# Mutating a helical minibinder against a Niabella DUF4296 protein

The target was a DUF4296 domain-containing protein from Niabella, and the sequence used may represent one domain of it.

Target sequence: MKLIFIFFIPFLLFCRPLNAQQPSGSSPQPKVVDAFLDFLTEKIHLTPTERNQMRPLIVGYFSETRRINKTITDPLQREQERAALKISYRKSFTPILGNQRATRFFTEEQLFRRKIREVLKGRNVKKN

Starting binder, 82 residues: MTIEELAEEAPKILTNPEEYSEENIKRAGYALELGYDGIDEEDREELIRAIRRARRNGFDPESKREVRRIYRRIRRKYERAA

Backbone model:
Amino acid sequence: MKLIFIFFIPFLLFCRPLNAQQPSGSSPQPKVVDAFLDFLTEKIHLTPTERNQMRPLIVGYFSETRRINKTITDPLQREQERAALKISYRKSFTPILGNQRATRFFTEEQLFRRKIREVLKGRNVKKN
Amino acid sequence: MTIEELAEEAPKILTNPEEYSEENIKRAGYALELGYDGIDEEDREELIRAIRRARRNGFDPESKREVRRIYRRIRRKYERAA
């Protein structure tokens, strides 16, 4: 009965675990994620429970940001995809942080990145 | 680890990699990605490859100069882009 086996093959493909769709590639470094979580805790006053809930979302967000930067070569399309990613993750942050802190997340991320850049720039000036 | 420690450590690691583990080097590379948003993957990979070559060569003076030369070029490129 070959028709029975044909029907099973499509069903098995449909039952793949959600994680198999996921990995965009490199995971962020754990200590960098911790540094960002410490920064956020100070800036938007994360509780211990909120910190634990946010960690896996931040790992996913950083991983997806890196994938977009790596794989999309058109600068305008890359910016569009990064904005769409932020909107999508804001929806995930909102049940944890509330509306205001979920939006502030992205302002604080921008500040975190800028602080790193400013220290890197200061090292450049001192190289002489 | 604080944001200041992460950011201050990365230039030291990337210009003196003989004193640091591969894990430290990967973390420093990621700090570059965070600070220089949109860093070209080819630029980052070139620096990582130069560090790995230097390690294979025992961190001789020429290999270390090459690492520092590449790192300085990346900084200049992305500081102007900011």

The site combined hydrophobic helical surfaces, including target V32, F39, F112, I116, V119 and L120, with many basic side chains, among them R66, R82, R113 and R117. Beyond these ran the target's C-terminal tail, R123 to N128. The four-helix binder approached mainly through helices 1 and 2.

All structures and outcomes here were computed, and none was confirmed by experiment. Each variant was made from the template, meaning the best design up to that point, and compared with it.

## 1. R75F

With R75F, in binder helix 4, the design was predicted to bind far more weakly. The arginine had only grazed target L120, whereas the phenylalanine packed against L120 and K121. However, the binder shifted, losing contacts that included the salt bridge from its D37 to target R82. The local gain seems to have come at the expense of the overall fit, and R75 stayed.

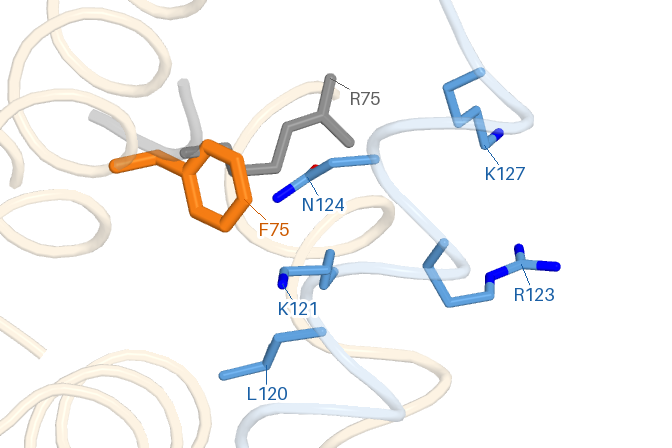
R75F near target L120 and K121, with the old side chain gray, the new one orange and target residues blue. Here and below, any dashes link polar atoms that lie close in one sampled model; the description keeps to bonds found in a majority of the models.

## 2. Y30F and G35A

The modelled interface deteriorated sharply with Y30F and G35A, both in helix 2. In the template, binder Y30 lay against target P28, Q29, V32, F62 and R66, while binder G35 skimmed the helix bearing target I116. The variant could not be placed reliably, so the effects of removing a hydroxyl and adding a methyl could not be separated. Neither mutation was kept.

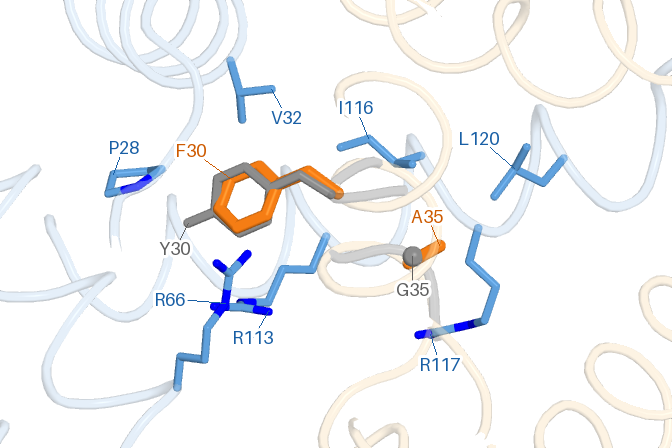
Y30F and G35A, with target residues including P28, V32, R66 and I116.

## 3. I3Y

I3Y, in helix 1, was predicted to make the design bind more tightly. The isoleucine had contacted target F39, F112, K115 and I116, and the tyrosine retained the first three. An aromatic ring plausibly fitted better against two phenylalanines and the aliphatic stem of a lysine. This variant became the template.

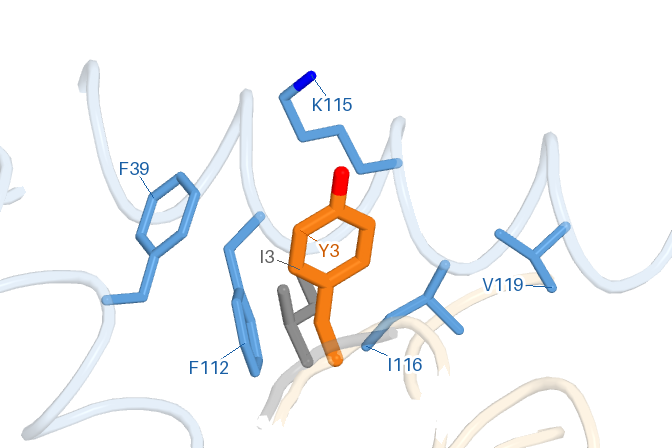
I3Y beside target F39, F112, K115 and I116.

## 4. L34W

Introducing L34W into helix 2 made the modelled interface deteriorate severely. The leucine had rested on target I116, and with tryptophan no dependable binding arrangement emerged. The indole was probably too large for the space between the helices, so leucine was retained.

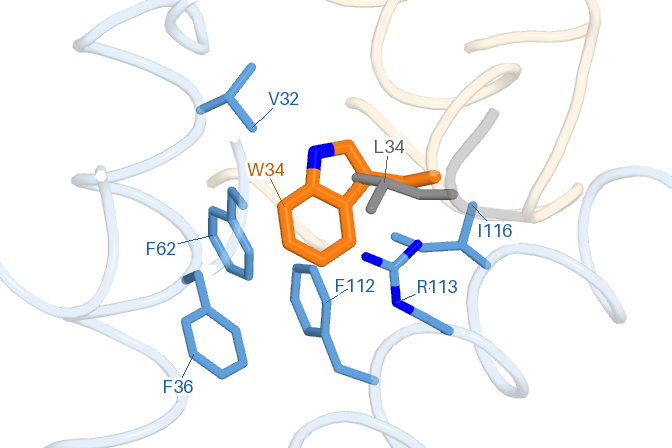
L34W among target V32, F62, F112, R113 and I116.

## 5. Y36Q and R72Y

The variant carrying Y36Q in helix 2 and R72Y in helix 4 was predicted to bind much more weakly. Binder Y36 had covered target R117 and L120, while binder R72 had no consistent partner. Loss of the aromatic packing is a reasonable suspect, but the variant had no trustworthy placement and neither mutation was isolated. Both were dropped.

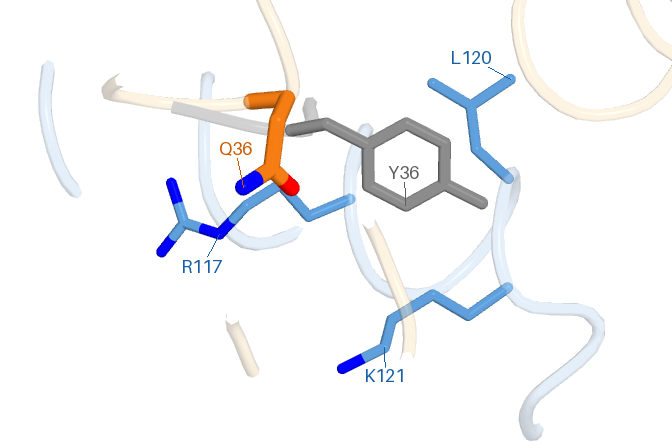
Y36Q near target R117, L120 and K121.

## 6. D37G

The modelled interface deteriorated with D37G, in the loop after helix 2. The aspartate's salt bridge to target R82 gave way to glancing contacts with R66, N69 and R113. The binder also moved, and helix 1 lost packing against target V32, K115 and L120. The carboxylate, which stayed in the template, may therefore have helped hold the whole binder in register.

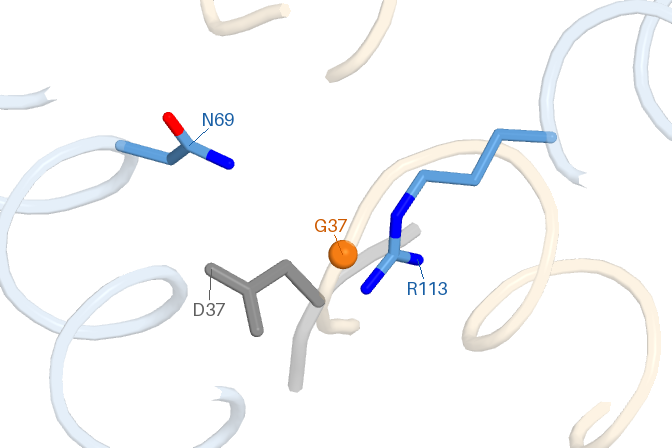
D37G near target N69 and R113, with the old binder laid onto the new pose.

## 7. P11H and R44Y

Together, P11H in helix 1 and R44Y in helix 3 greatly improved the modelled interface. Where proline had touched target L120, histidine packed against R123 and hydrogen-bonded to the N124 backbone in the tail. Binder R44 had sat close to target R66 and K70; tyrosine only brushed them, but removed a positive charge from that basic patch. Binder R75 also gained a hydrogen bond to the target L120 backbone.

Engagement of the tail, relief of repulsion or both could explain the result. The two mutations went forward together.

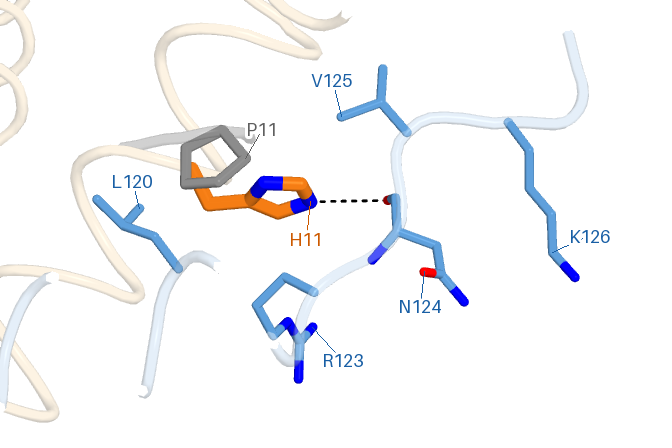
P11H beside target L120, R123, N124 and V125.

## 8. T2M

T2M, in the binder's N-terminal loop, gave a design predicted to bind more weakly. Both side chains made only marginal contact with target A35. Farther away, binder H11 lost its packing on target R123, and hydrogen bonds to the target L120 backbone were rearranged. Nothing at position 2 itself explained the decline, and threonine remained.

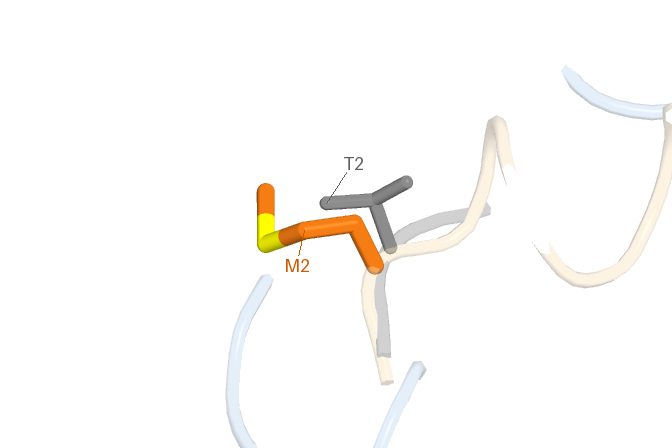
T2M, with no target residue close enough to be drawn.

## 9. M1R and E23I

Much weaker binding was predicted for M1R, at the N-terminus, combined with E23I in helix 2. Methionine had packed against target K31, whereas arginine merely grazed target A35 and D38. Position 23 scarcely reached target Q29 in either form, and binder D37 lost a salt bridge to target R113. Both mutations made the binder more positive, which may have been unfavorable against so basic a site. The pair was discarded.

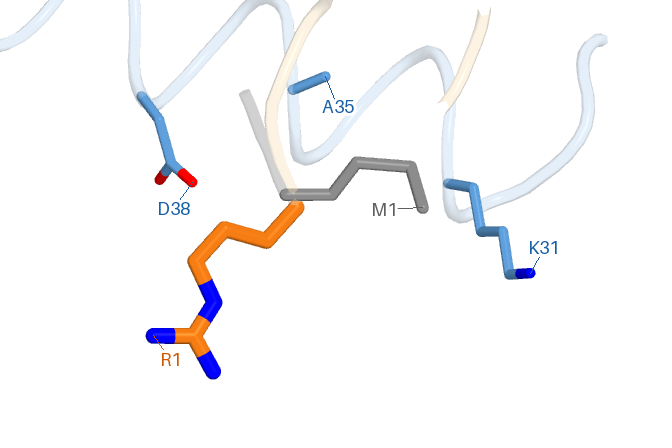
M1R near target K31, A35 and D38.

## 10. D37E

Lengthening the loop's acidic side chain with D37E caused a large deterioration in the modelled interface. In this template the aspartate bridged both target R82 and R113, but glutamate held only R82. Taken with the glycine variant, this suggested that the position needed both a negative charge and the right reach. D37 was kept.

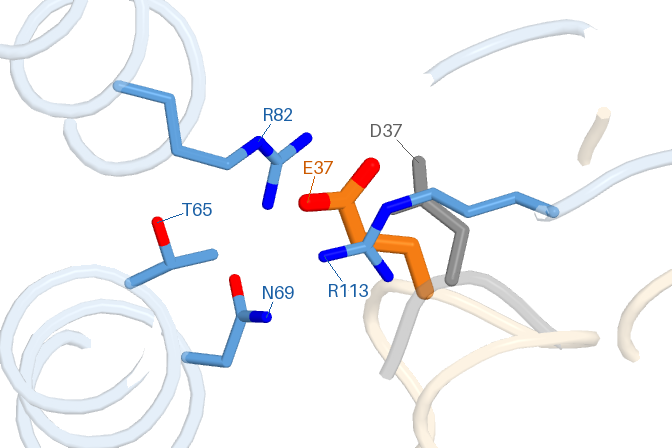
D37E with target T65, N69, R82 and R113.

## 11. R27Y and R72Y

Pairing R27Y in helix 2 with R72Y in helix 4 left the design predicted to bind far more weakly. Binder R27 had lain along target Q29, K31 and V32 despite the lysine's like charge, and binder R72 by now touched target V125. No reliable complex was obtained, and the template stood. R72Y had appeared in two unfavorable pairs, but never alone, so its share was uncertain.

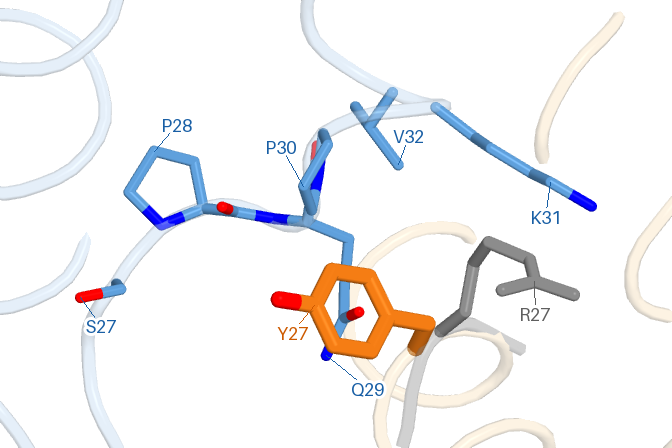
R27Y near target Q29, K31 and V32, with the variant laid onto the earlier design's pose.

## 12. E33W

E33W, in helix 2, left the modelled interface essentially unchanged. Glutamate's salt bridges to target R66 and K70 were exchanged for tryptophan packing against T65, R66 and R113. Binder E41 picked up a salt bridge to R66, while binder Y30 lost contact with it. Gains and losses apparently cancelled, and the mutation was not adopted.

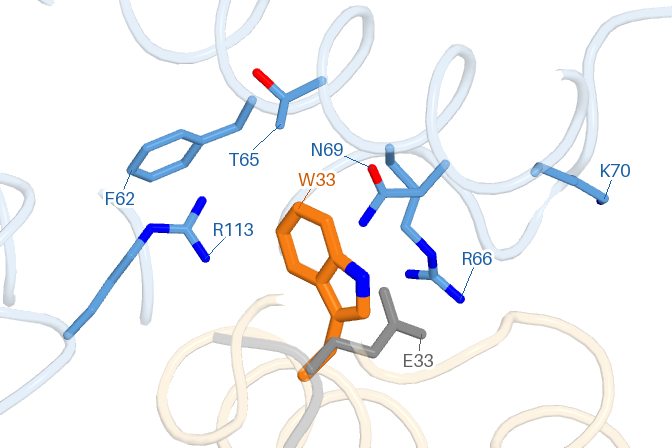
E33W among target T65, R66, K70 and R113.

## 13. R75Q

Predicted binding was about the same with R75Q in helix 4. The arginine had hydrogen-bonded to the backbone of target L120 and R123 and packed against V125; glutamine hardly reached L120. Those arginine contacts thus appeared to contribute little on balance, although the template retained R75.

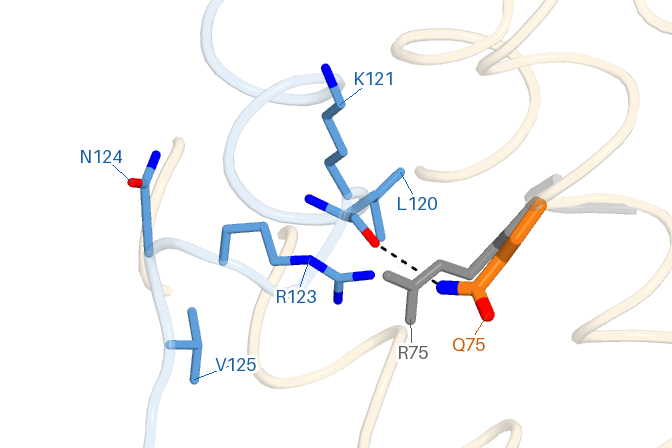
R75Q beside target L120, R123 and V125.

## 14. Y36V

With Y36V in helix 2, the modelled interface deteriorated greatly. Valine made no persistent target contact where tyrosine had packed against R117 and L120, and the neighboring binder D37 lost its salt bridge to target R82. This single mutation supported the earlier suspicion that the long aromatic side chain mattered, perhaps also by steadying the adjacent loop. Tyrosine stayed.

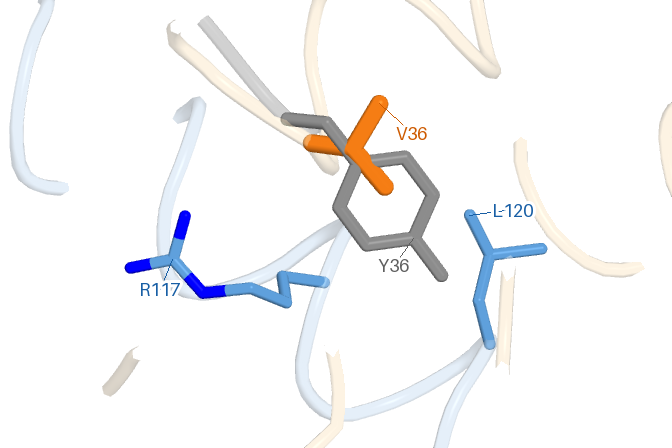
Y36V opposite target R117 and L120.

## 15. G35A

On its own, G35A in helix 2 was predicted to make the design bind more tightly. Glycine had only skirted target R113, I116 and R117, whereas alanine packed against the latter two. Binder E8 also gained contact with target R123, and binder D37 a backbone hydrogen bond to target R82. The methyl probably filled a small gap and may have stabilized the helix.

G35A joined the template. The result in variant 2 might therefore have reflected Y30F, although the template had also changed in between.

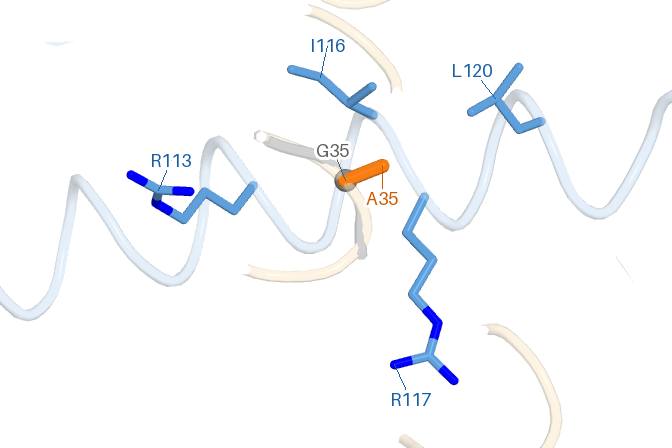
G35A facing target R113, I116, R117 and L120.

## 16. R27Q

R27Q, in helix 2, made no appreciable difference to predicted binding. Glutamine preserved packing against target Q29 and K31 and removed the like-charge pairing, but lost contact with V32. A flexible polar side chain seemed sufficient here, with or without the charge. The template kept arginine.

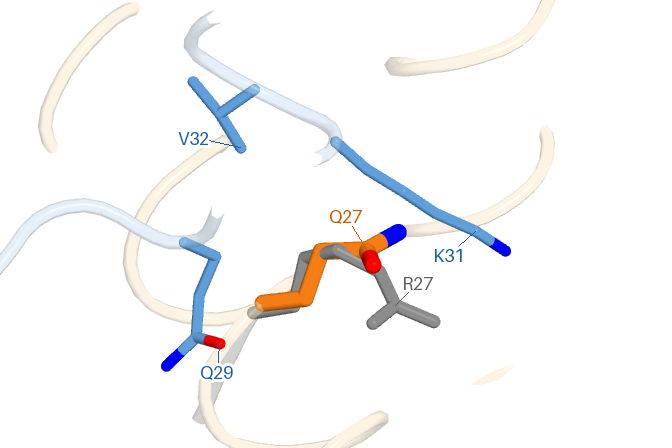
R27Q alongside target Q29, K31 and V32.

## 17. Y3W

The helix 1 mutation Y3W produced a variant predicted to bind much more weakly. Tryptophan still contacted target F39, F112 and K115, but lacked the contact that tyrosine now made with V119. Along the same helix, binder A7, E8 and H11 lost interactions with target L120, R123 and N124, respectively. The larger ring may have disturbed the seating of helix 1, and Y3 was retained.

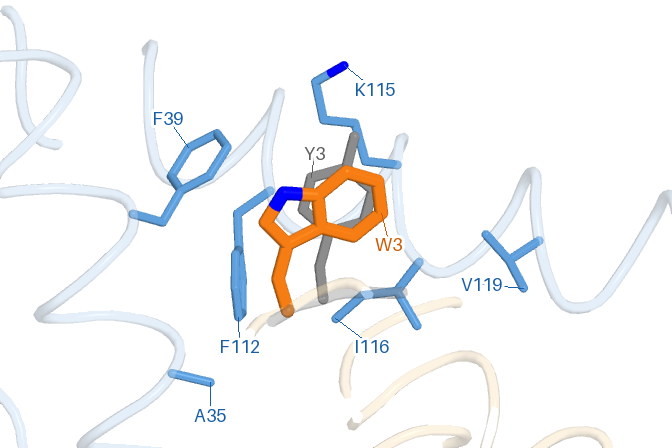
Y3W among target F39, F112, K115 and V119.

## 18. E4A

The modelled interface held roughly steady with E4A in helix 1. Both residues lay at the fringe of target V119, consistent with a peripheral position. A backbone hydrogen bond from binder E79 to target R117 disappeared without evident cost, and the mutation was not carried forward.

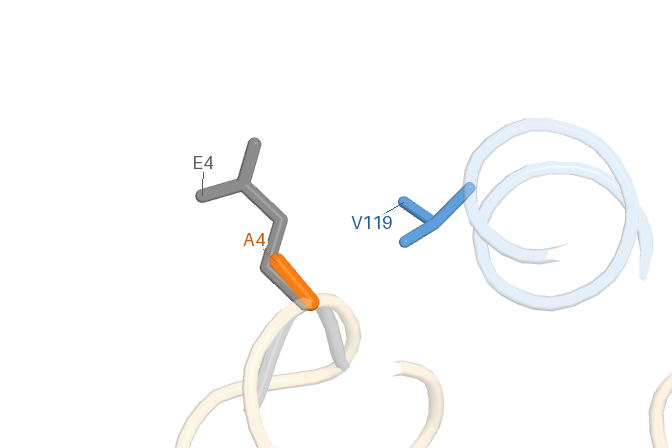
E4A near target V119.

## The final design

The best design was variant 15, carrying I3Y, P11H, G35A and R44Y. It was predicted to bind far more tightly than the starting binder, and its interface was modelled with confidence.

Final sequence: MTYEELAEEAHKILTNPEEYSEENIKRAGYALELAYDGIDEEDYEELIRAIRRARRNGFDPESKREVRRIYRRIRRKYERAA

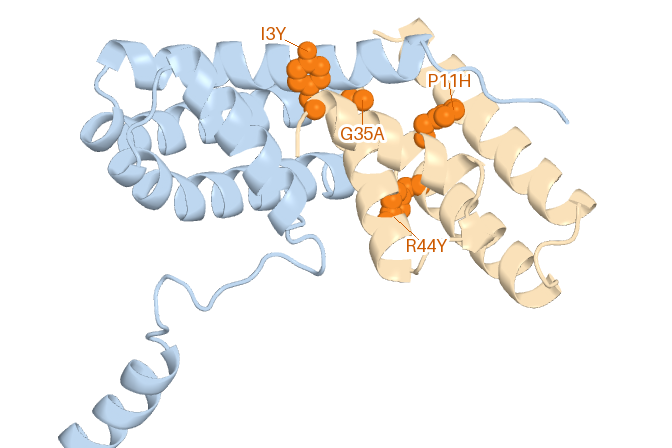
The final complex, with the target pale blue, the binder pale orange and the side chains of I3Y, P11H, G35A and R44Y as orange spheres.

## What this target wants from a binder

The predictions favored closely sized side chains against the target's hydrophobic helices. Binder position 3 did best with tyrosine against target F39 and F112. Binder L34, A35 and Y36 supplied a medium aliphatic side chain, a methyl and an aromatic ring along target I116 and R117. Next to them, position 37 favored aspartate, which bridged target R82 and R113. Histidine at 11, reaching the target's tail, and a neutral tyrosine at 44 were favored as a pair.

The models disfavored tryptophan at binder positions 3 and 34, valine at 36, glycine or glutamate at 37, phenylalanine at 75 and methionine at 2. Extra positive charge also looked risky, though that evidence came from paired mutations. Positions 4, 27, 33 and 75 each tolerated a substitution, the last three despite visible contacts, so preserving the fit of helix 1 and residues 34 to 37 appeared to matter more than keeping every peripheral interaction.